# Mutations in a minibinder against a DUF4440 protein

The target is a DUF4440 domain-containing protein from Rhodobacterales.

Target sequence: MTDTKDCAALQAREHARCAALMAGDAEALDPMLADDLVHIHLNGMADGKASYLAGVRDAYRFRGLSRGDLTIRSYGDFAVMTGPLSQQLEVLSTGQVMDVRAMTTQTWLRQSGEWVLNTCHSTPLQS

Starting binder: GRRYRFELVEDEDEVRLYAYDERGEVVLEARGESFEKFRRLKEALERGEDTKELREFLKYSAINFRELRR

Predicted complex (target, then binder):
């Protein structure tokens, strides 16, 4: 059963996470991520927390990042979030900008009263 | 194995790189301002070069790096 308070908190946390990504602010992002984060990219490659943060710091910049309607189901200290993602990602070394549209599945853990991202898996969408 | 077809398209203000899968579906679209950089990127993709730069670029595409190598 999804708690309305949990839903609001998770919505707020995901929007804060997207804002940190838009700012390229790995320091702001760090406390929003579980230490054992697994981030699975569109091509199936997986990053842990340190590699993911290094990418945010040094490899990419988001020119645009938005979420559509998020579906949230919470189960105590665990939650699942699904929904669309639209982003314009700049690869800093080359200056290429990629338009990416995907559906994401994210899992969250409540640790010390705060929701942190545990897993993110993206599947590409066709326009 | 999977095969991708790559296409460069140049407009007045930007260059776009498209990748199409075996069914003709677009699985990658990238845009930028430099035709020369995109030409080099297209060539690297076609050759399946195993570089850090290409691996980072591919993370945000539907293209699996292993499918580029033969």
């Amino acid at each position: 059963m999804t708690d309305t308070k949990d839903c609001a908190a998770l919505q707020a946390r995901e929007h804060a996470r997207c804002a940190a990504l838009m700012a390229g602010d790995a320091e702001a992002l760090d406390p929003m991520l579980a230490d054992d984060l697994v981030h699975i990219h569109l091509n199936g490659m997986a990053d842990g927390k340190a590699s993911y943060l290094a990418g945010v710091r040094d490899a990419y910049r988001f020119r645009g990042l938005s979420r559509g309607d998020l579906t949230i189901r919470s189960y105590g200290d665990f939650a699942v979030m699904t929904g669309p993602l639209s982003q314009q990602l700049e690869v800093l070394s080359t200056g290429q900008v990629m338009d990416v549209r995907a559906m994401t599945t994210q899992t969250w853990l409540r640790q010390s009263g705060e929701w942190v991202l545990n897993t993110c898996h993206s599947t590409p969408l066709q326009s | 194995g999977r095969r991708y077809r790559f296409e460069l398209v140049e407009d007045e203000d930007e260059v776009r790189l498209y990748a199409y899968d075996e069914r003709g579906e677009v699985v990658l679209e990238a845009r930028g301002e430099s035709f020369e950089k995109f030409r080099r990127l297209k060539e690297a993709l076609e050759r399946g070069e195993d570089t850090k730069e290409l691996r980072e670029f591919l993370k945000y595409s539907a293209i699996n790096f292993r499918e580029l190598r033969r």

All structures and outcomes here are computed predictions, and none has been tested by experiment.

## Glu25Ser

Honestly, the Glu25Ser mutant looks like a wash in the predictions. Glu25, in a binder loop, has no lasting contact with the target, and the smaller, neutral serine only grazes target Gln126. The starting design remains the parent sequence, the best design so far, on which each variant is built.

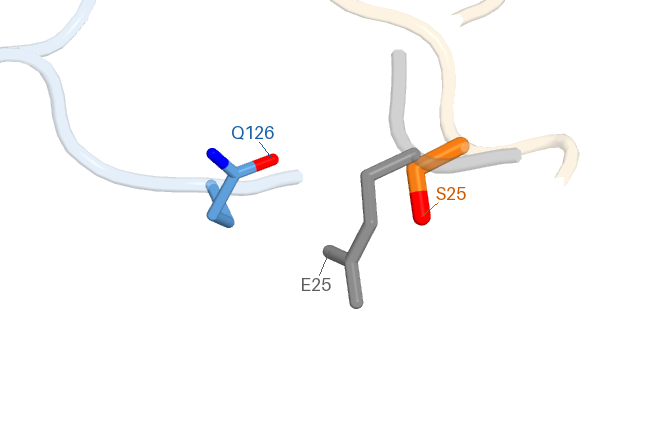
Glu25Ser near target Gln126, with the old side chain in gray, the new one in orange and target residues in blue. Dashes in these pictures mark polar contacts in a single prediction; only those that persist from model to model count as bonds in the text.

## Leu28Met

For Leu28Met, the computed call is no difference. Leucine in the binder's third strand rests against target Met98, and methionine does the same. Either hydrophobic side chain appears to serve, and Leu28 stays.

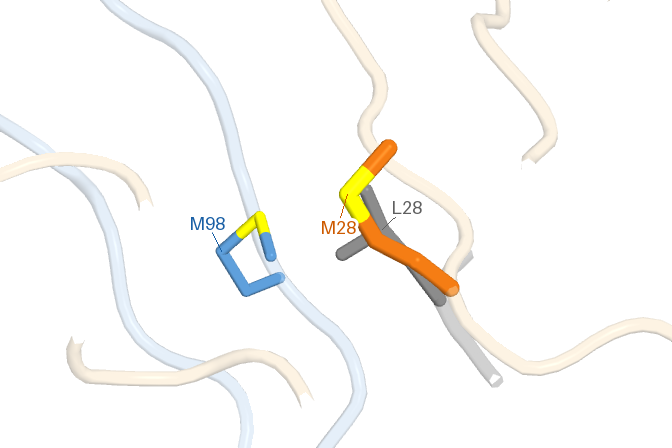
Leu28Met with target Met98.

## Glu29Gln

With the parent sequence as the baseline, Glu29Gln leaves predicted affinity about level. Glu29, also in the third strand, puts a negative charge near target Asp99. Glutamine removes that charge, and a hydrogen bond appears between the two backbones. These favorable-looking changes bring no clear gain, so the mutation is dropped.

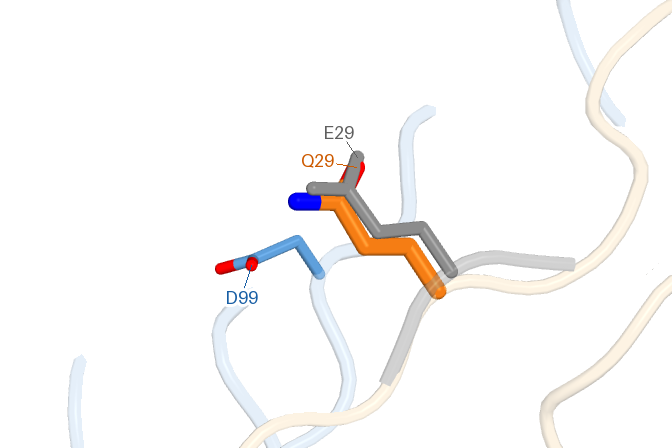
Glu29Gln with target Asp99.

## Ala30Glu

The Ala30Glu substitution is neutral with respect to predicted affinity. Alanine in the third strand lightly brushes target Val97 and Met98, whereas glutamate hydrogen-bonds to target Gln96, and the binder shifts position.

Binder Glu33 gains a salt bridge to target Arg63, Lys37 bonds to the backbone of target Leu92, and Phe38 meets target Gly95. Meanwhile, binder Leu28 and Phe57 leave target Met98, and Leu41 leaves target Gln96. The gains and losses seem to cancel, and Ala30 stays.

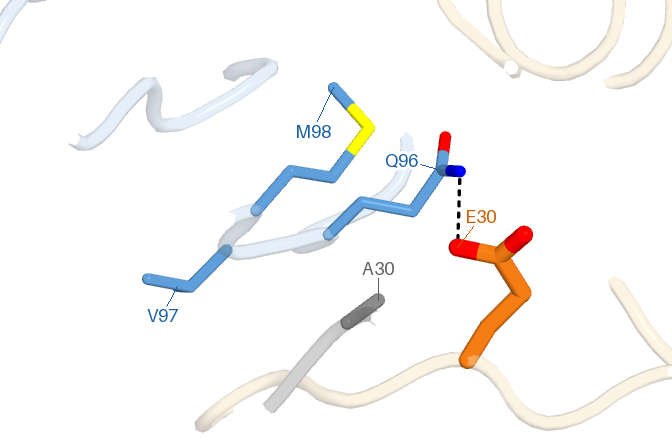
Ala30Glu with target Gln96, Val97 and Met98.

## Leu41Phe

With Leu41Phe, the complex is predicted to form about as readily. Leucine in the binder's first helix lies against target Gln96, while the larger ring meets target Thr94 instead. Binder Ala30 settles against target Met98, but binder Asn64 loses its hydrogen bond to the backbone of target Asn43. This trade is not carried forward.

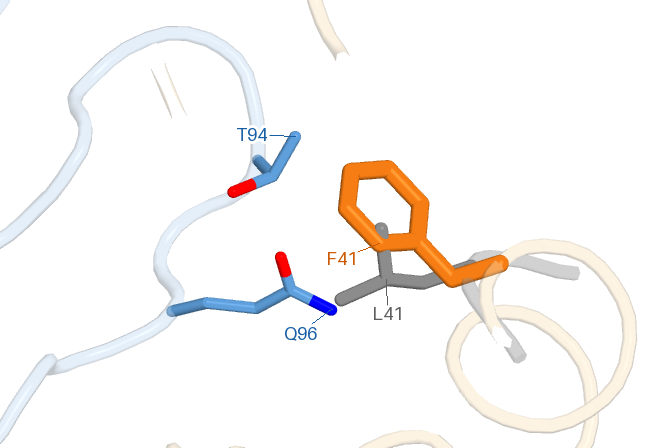
Leu41Phe with target Thr94 and Gln96.

## Arg66Glu

The Arg66Glu mutant looks like an improvement in the predictions. Neither side chain at this position in the binder's third helix keeps contact with the target. Elsewhere, the backbone of binder Ile63 gains a hydrogen bond to target Asn43, and binder Leu41 leaves target Gln96. The charge reversal may act indirectly, but the contacts give no clear explanation. Glu66 enters the parent sequence.

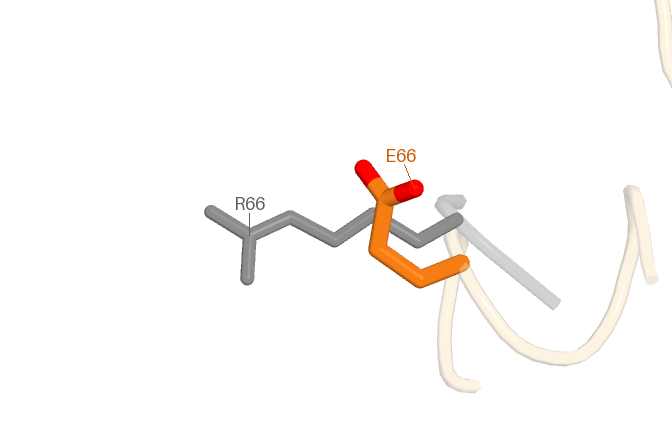
Arg66Glu, with no target residue near enough to be drawn.

## Glu25Arg + Phe38Leu

For Glu25Arg + Phe38Leu, the computed call is better. In the current parent sequence, Glu25 leans against target Gln126, and arginine does likewise. In the binder's first helix, leucine takes over phenylalanine's contact with target Gln96. The bond from binder Ile63 to target Asn43 disappears. These contacts do not explain the gain, and this variant cannot divide the credit. Both mutations are carried forward.

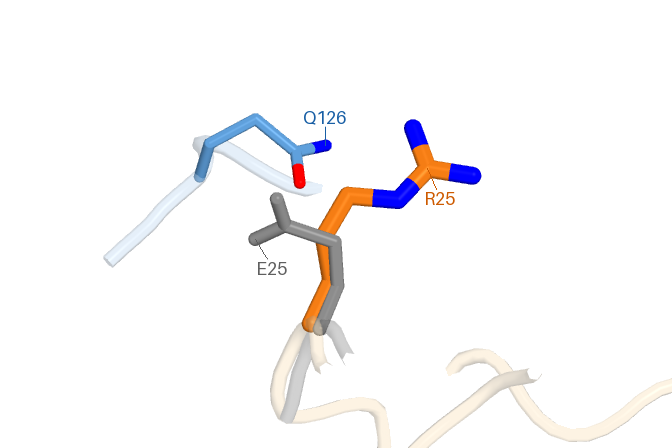
Glu25Arg with target Gln126.

## Ala30Tyr + Leu38Trp

Against the parent sequence, Ala30Tyr + Leu38Trp sharply lowers predicted affinity. Binder Ala30 skims target Val97 and Met98, and Leu38 touches target Gln96. With large aromatics at both positions, the binder can no longer be placed reliably. Crowding is a plausible cause, though either mutation could be responsible, and both are discarded.

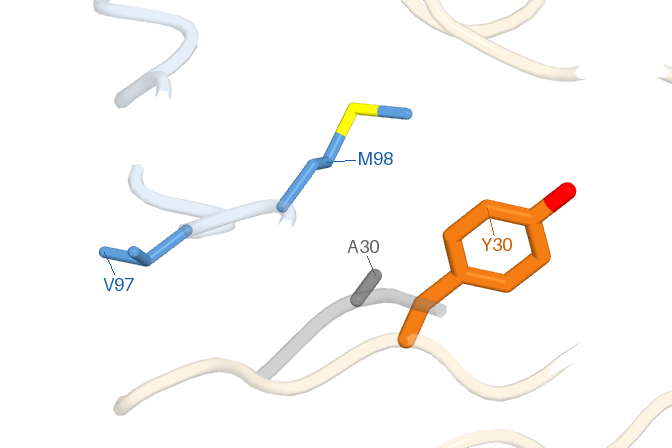
Ala30Tyr with target Val97 and Met98.

## Leu28Gln + Phe57Leu

The Leu28Gln + Phe57Leu pair greatly reduces predicted affinity. In the parent sequence, Leu28 and the second helix's Phe57 both cover target Met98, and Phe57 also reaches target Val91. The variant has no dependable binding arrangement. Making one side chain polar and shrinking the other probably weakens this hydrophobic cluster, although their effects cannot be separated. Neither is kept.

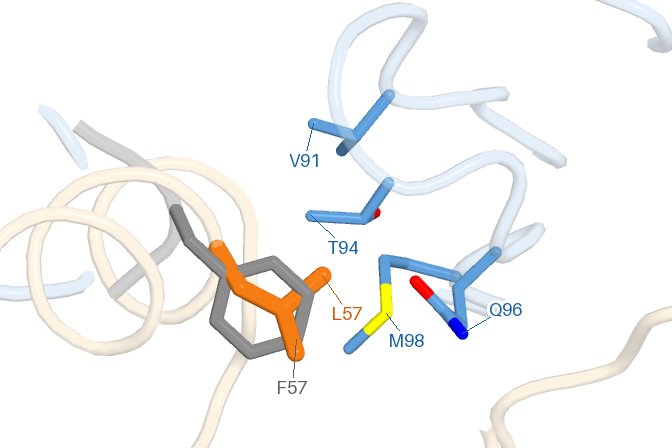
Phe57Leu with target Val91, Thr94, Gln96 and Met98.

## Glu29Ser

With Glu29Ser, the complex is expected to form about as readily. Here, binder Glu29 bonds to target Asp99 backbone to backbone and lies against it despite their like charges. Serine keeps the backbone bond and replaces the packing and charge repulsion with another hydrogen bond. As with glutamine, removing the charge brings no clear benefit, and Glu29 stays.

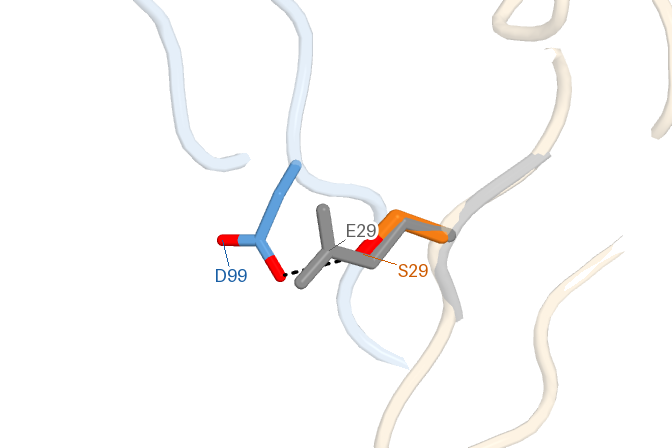
Glu29Ser with target Asp99.

## Ile63Ala

Honestly, Ile63Ala looks like a large step backward in the predictions. Isoleucine and alanine in this binder loop both just graze target Asn43, yet the mutation costs binder Leu28 its contact with target Met98. The bulkier isoleucine may support the binder's own fold, an inference that the target contacts cannot confirm. Ile63 is retained.

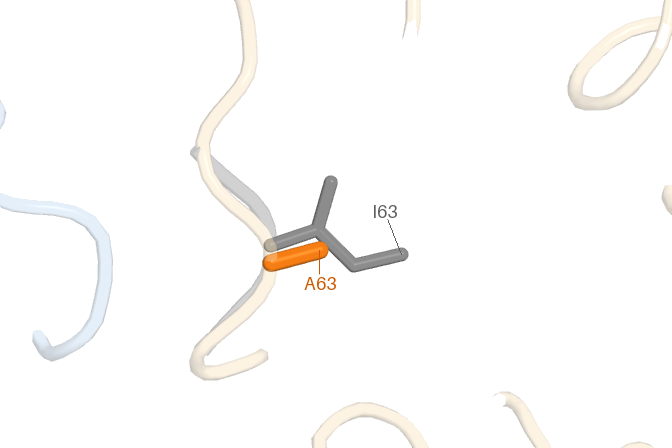
Ile63Ala, with no target residue within drawing range.

## Lys59Arg

For Lys59Arg, the computed call is worse. Lysine in the binder's second helix lies along target His41 and Met45, bonds backbone to backbone with target Leu42, and forms a salt bridge with target Asp47. Arginine keeps all of these, so the contacts leave the loss unexplained. Its broader charged end may fit less comfortably, and Lys59 stays.

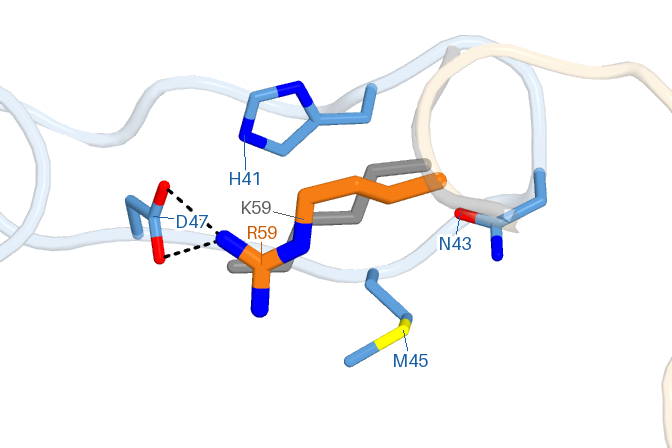
Lys59Arg with target His41, Asn43, Met45 and Asp47.

## Arg25Lys

Relative to the parent sequence, Arg25Lys holds predicted affinity at baseline. Both long, positive side chains reach from the binder loop to target Gln126, so this contact does not appear to need arginine specifically. The parent sequence is unchanged.

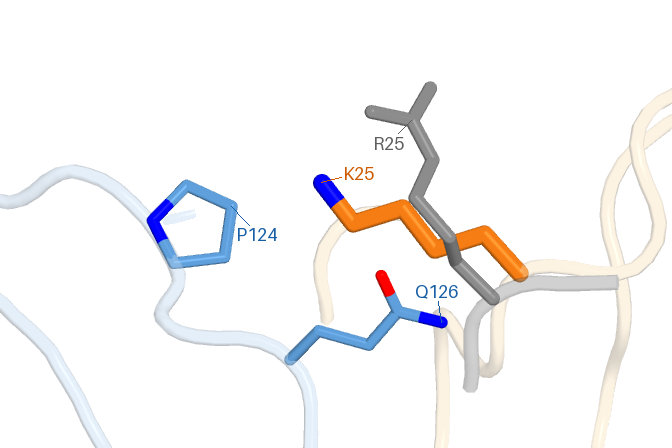
Arg25Lys with target Pro124 and Gln126.

## Arg25Ala

The Arg25Ala substitution is neutral for predicted affinity. Alanine gives up both the charge and the contact with target Gln126 at no evident cost. This suggests that Phe38Leu contributes more than Glu25Arg to their joint gain, although Phe38Leu is not tested alone. Arg25 remains.

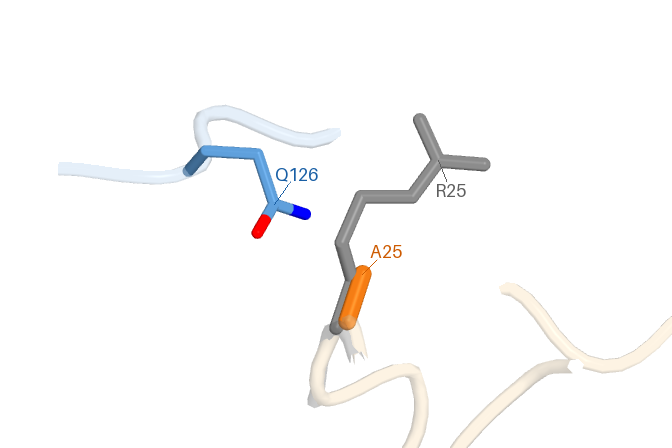
Arg25Ala with target Gln126.

## Glu56Leu

With Glu56Leu, the complex is predicted to form far more readily. Glutamate in the binder's second helix has no persistent target contact. Leucine nestles against target Tyr60 and Val91, and its backbone hydrogen-bonds to that tyrosine. Nearby, binder Glu53 gains contact with target Thr94, and binder Phe57 with target Thr94 and Gln96.

An aromatic ring and a valine offer a surface better suited to leucine than to a carboxylate, which is costly to take out of water. Covering that surface probably also seats the helix more closely. Leu56 joins the parent sequence.

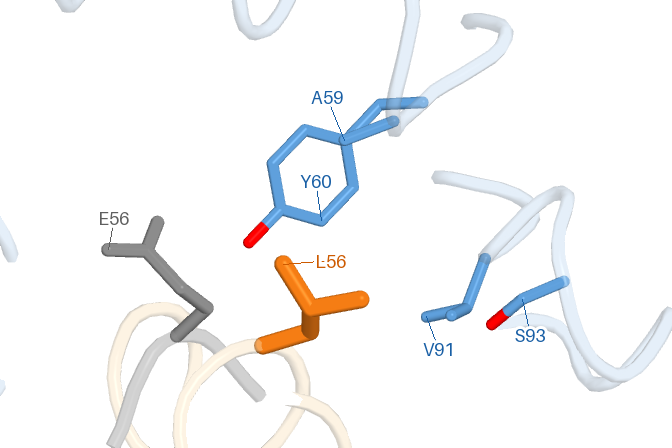
Glu56Leu with target Ala59, Tyr60, Val91 and Ser93.

## Glu29Ser

On the Leu56 background, Glu29Ser looks like a step backward in the predictions. Serine keeps the backbone bond to target Asp99 and sheds glutamate's packing and like charge, but this time adds no further hydrogen bond there. Binder Arg25 leaves target Gln126, which bonds to the backbone of binder Val26 instead. The uncompensated loss of packing may explain why a previously neutral mutation now hurts. Glu29 is kept.

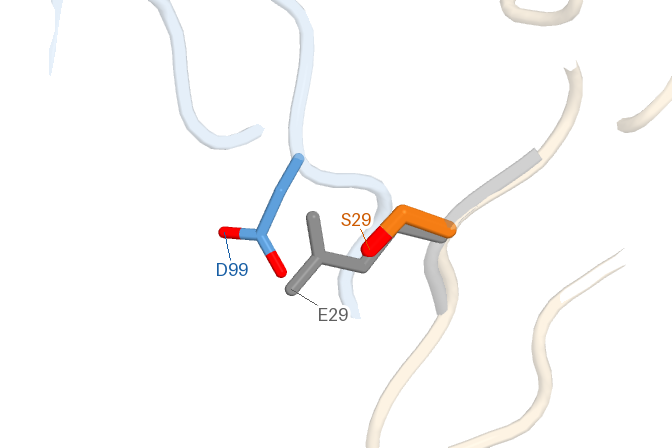
Glu29Ser with target Asp99.

## The resulting design and the target's preferences

The best design carries Glu25Arg + Phe38Leu + Glu56Leu + Arg66Glu. It is predicted to bind far better than the starting design, with a confidently modelled interface.

Final binder: GRRYRFELVEDEDEVRLYAYDERGRVVLEARGESFEKLRRLKEALERGEDTKELRLFLKYSAINFEELRR

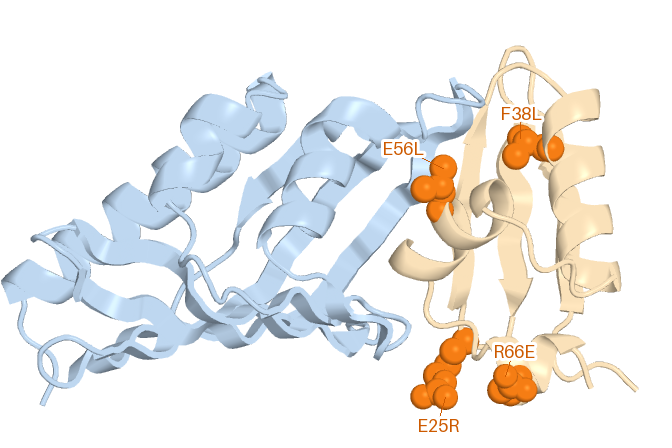
The whole final complex, with the target in pale blue, the binder in pale orange and side chains that differ from the start as orange spheres.

The predictions favor hydrophobic coverage of target Tyr60, Leu89, Val91, Met98 and Val100, supplied mainly by the binder's second helix. Leucine at binder position 56 gives the largest gain. Beside it, Phe57 spans target Val91, Thr94, Gln96 and Met98, while binder Tyr60, never varied, touches target His41, Tyr60, Leu89, Met98 and Val100. Leucine, or methionine in the starting design, suits binder position 28 against target Met98, and leucine serves at 38 against target Gln96.

Polar contacts frame this patch. The backbones of binder Glu29 and Arg31 pair with target Asp99 and Val97, and those of binder Leu58 and Ser61 bond to target Asn43. Binder Arg16 and Arg31 form salt bridges with target Asp99, and position 59 favors lysine over arginine opposite target Asp47.

Away from the main contacts, the predictions favor keeping Ile63 and Glu66 in the binder, while position 25 tolerates varied side chains. They argue against adding large aromatics at 30 and 38 together, against combining a polar residue at 28 with a smaller one at 57, and against removing Glu29 merely because it sits near another negative charge.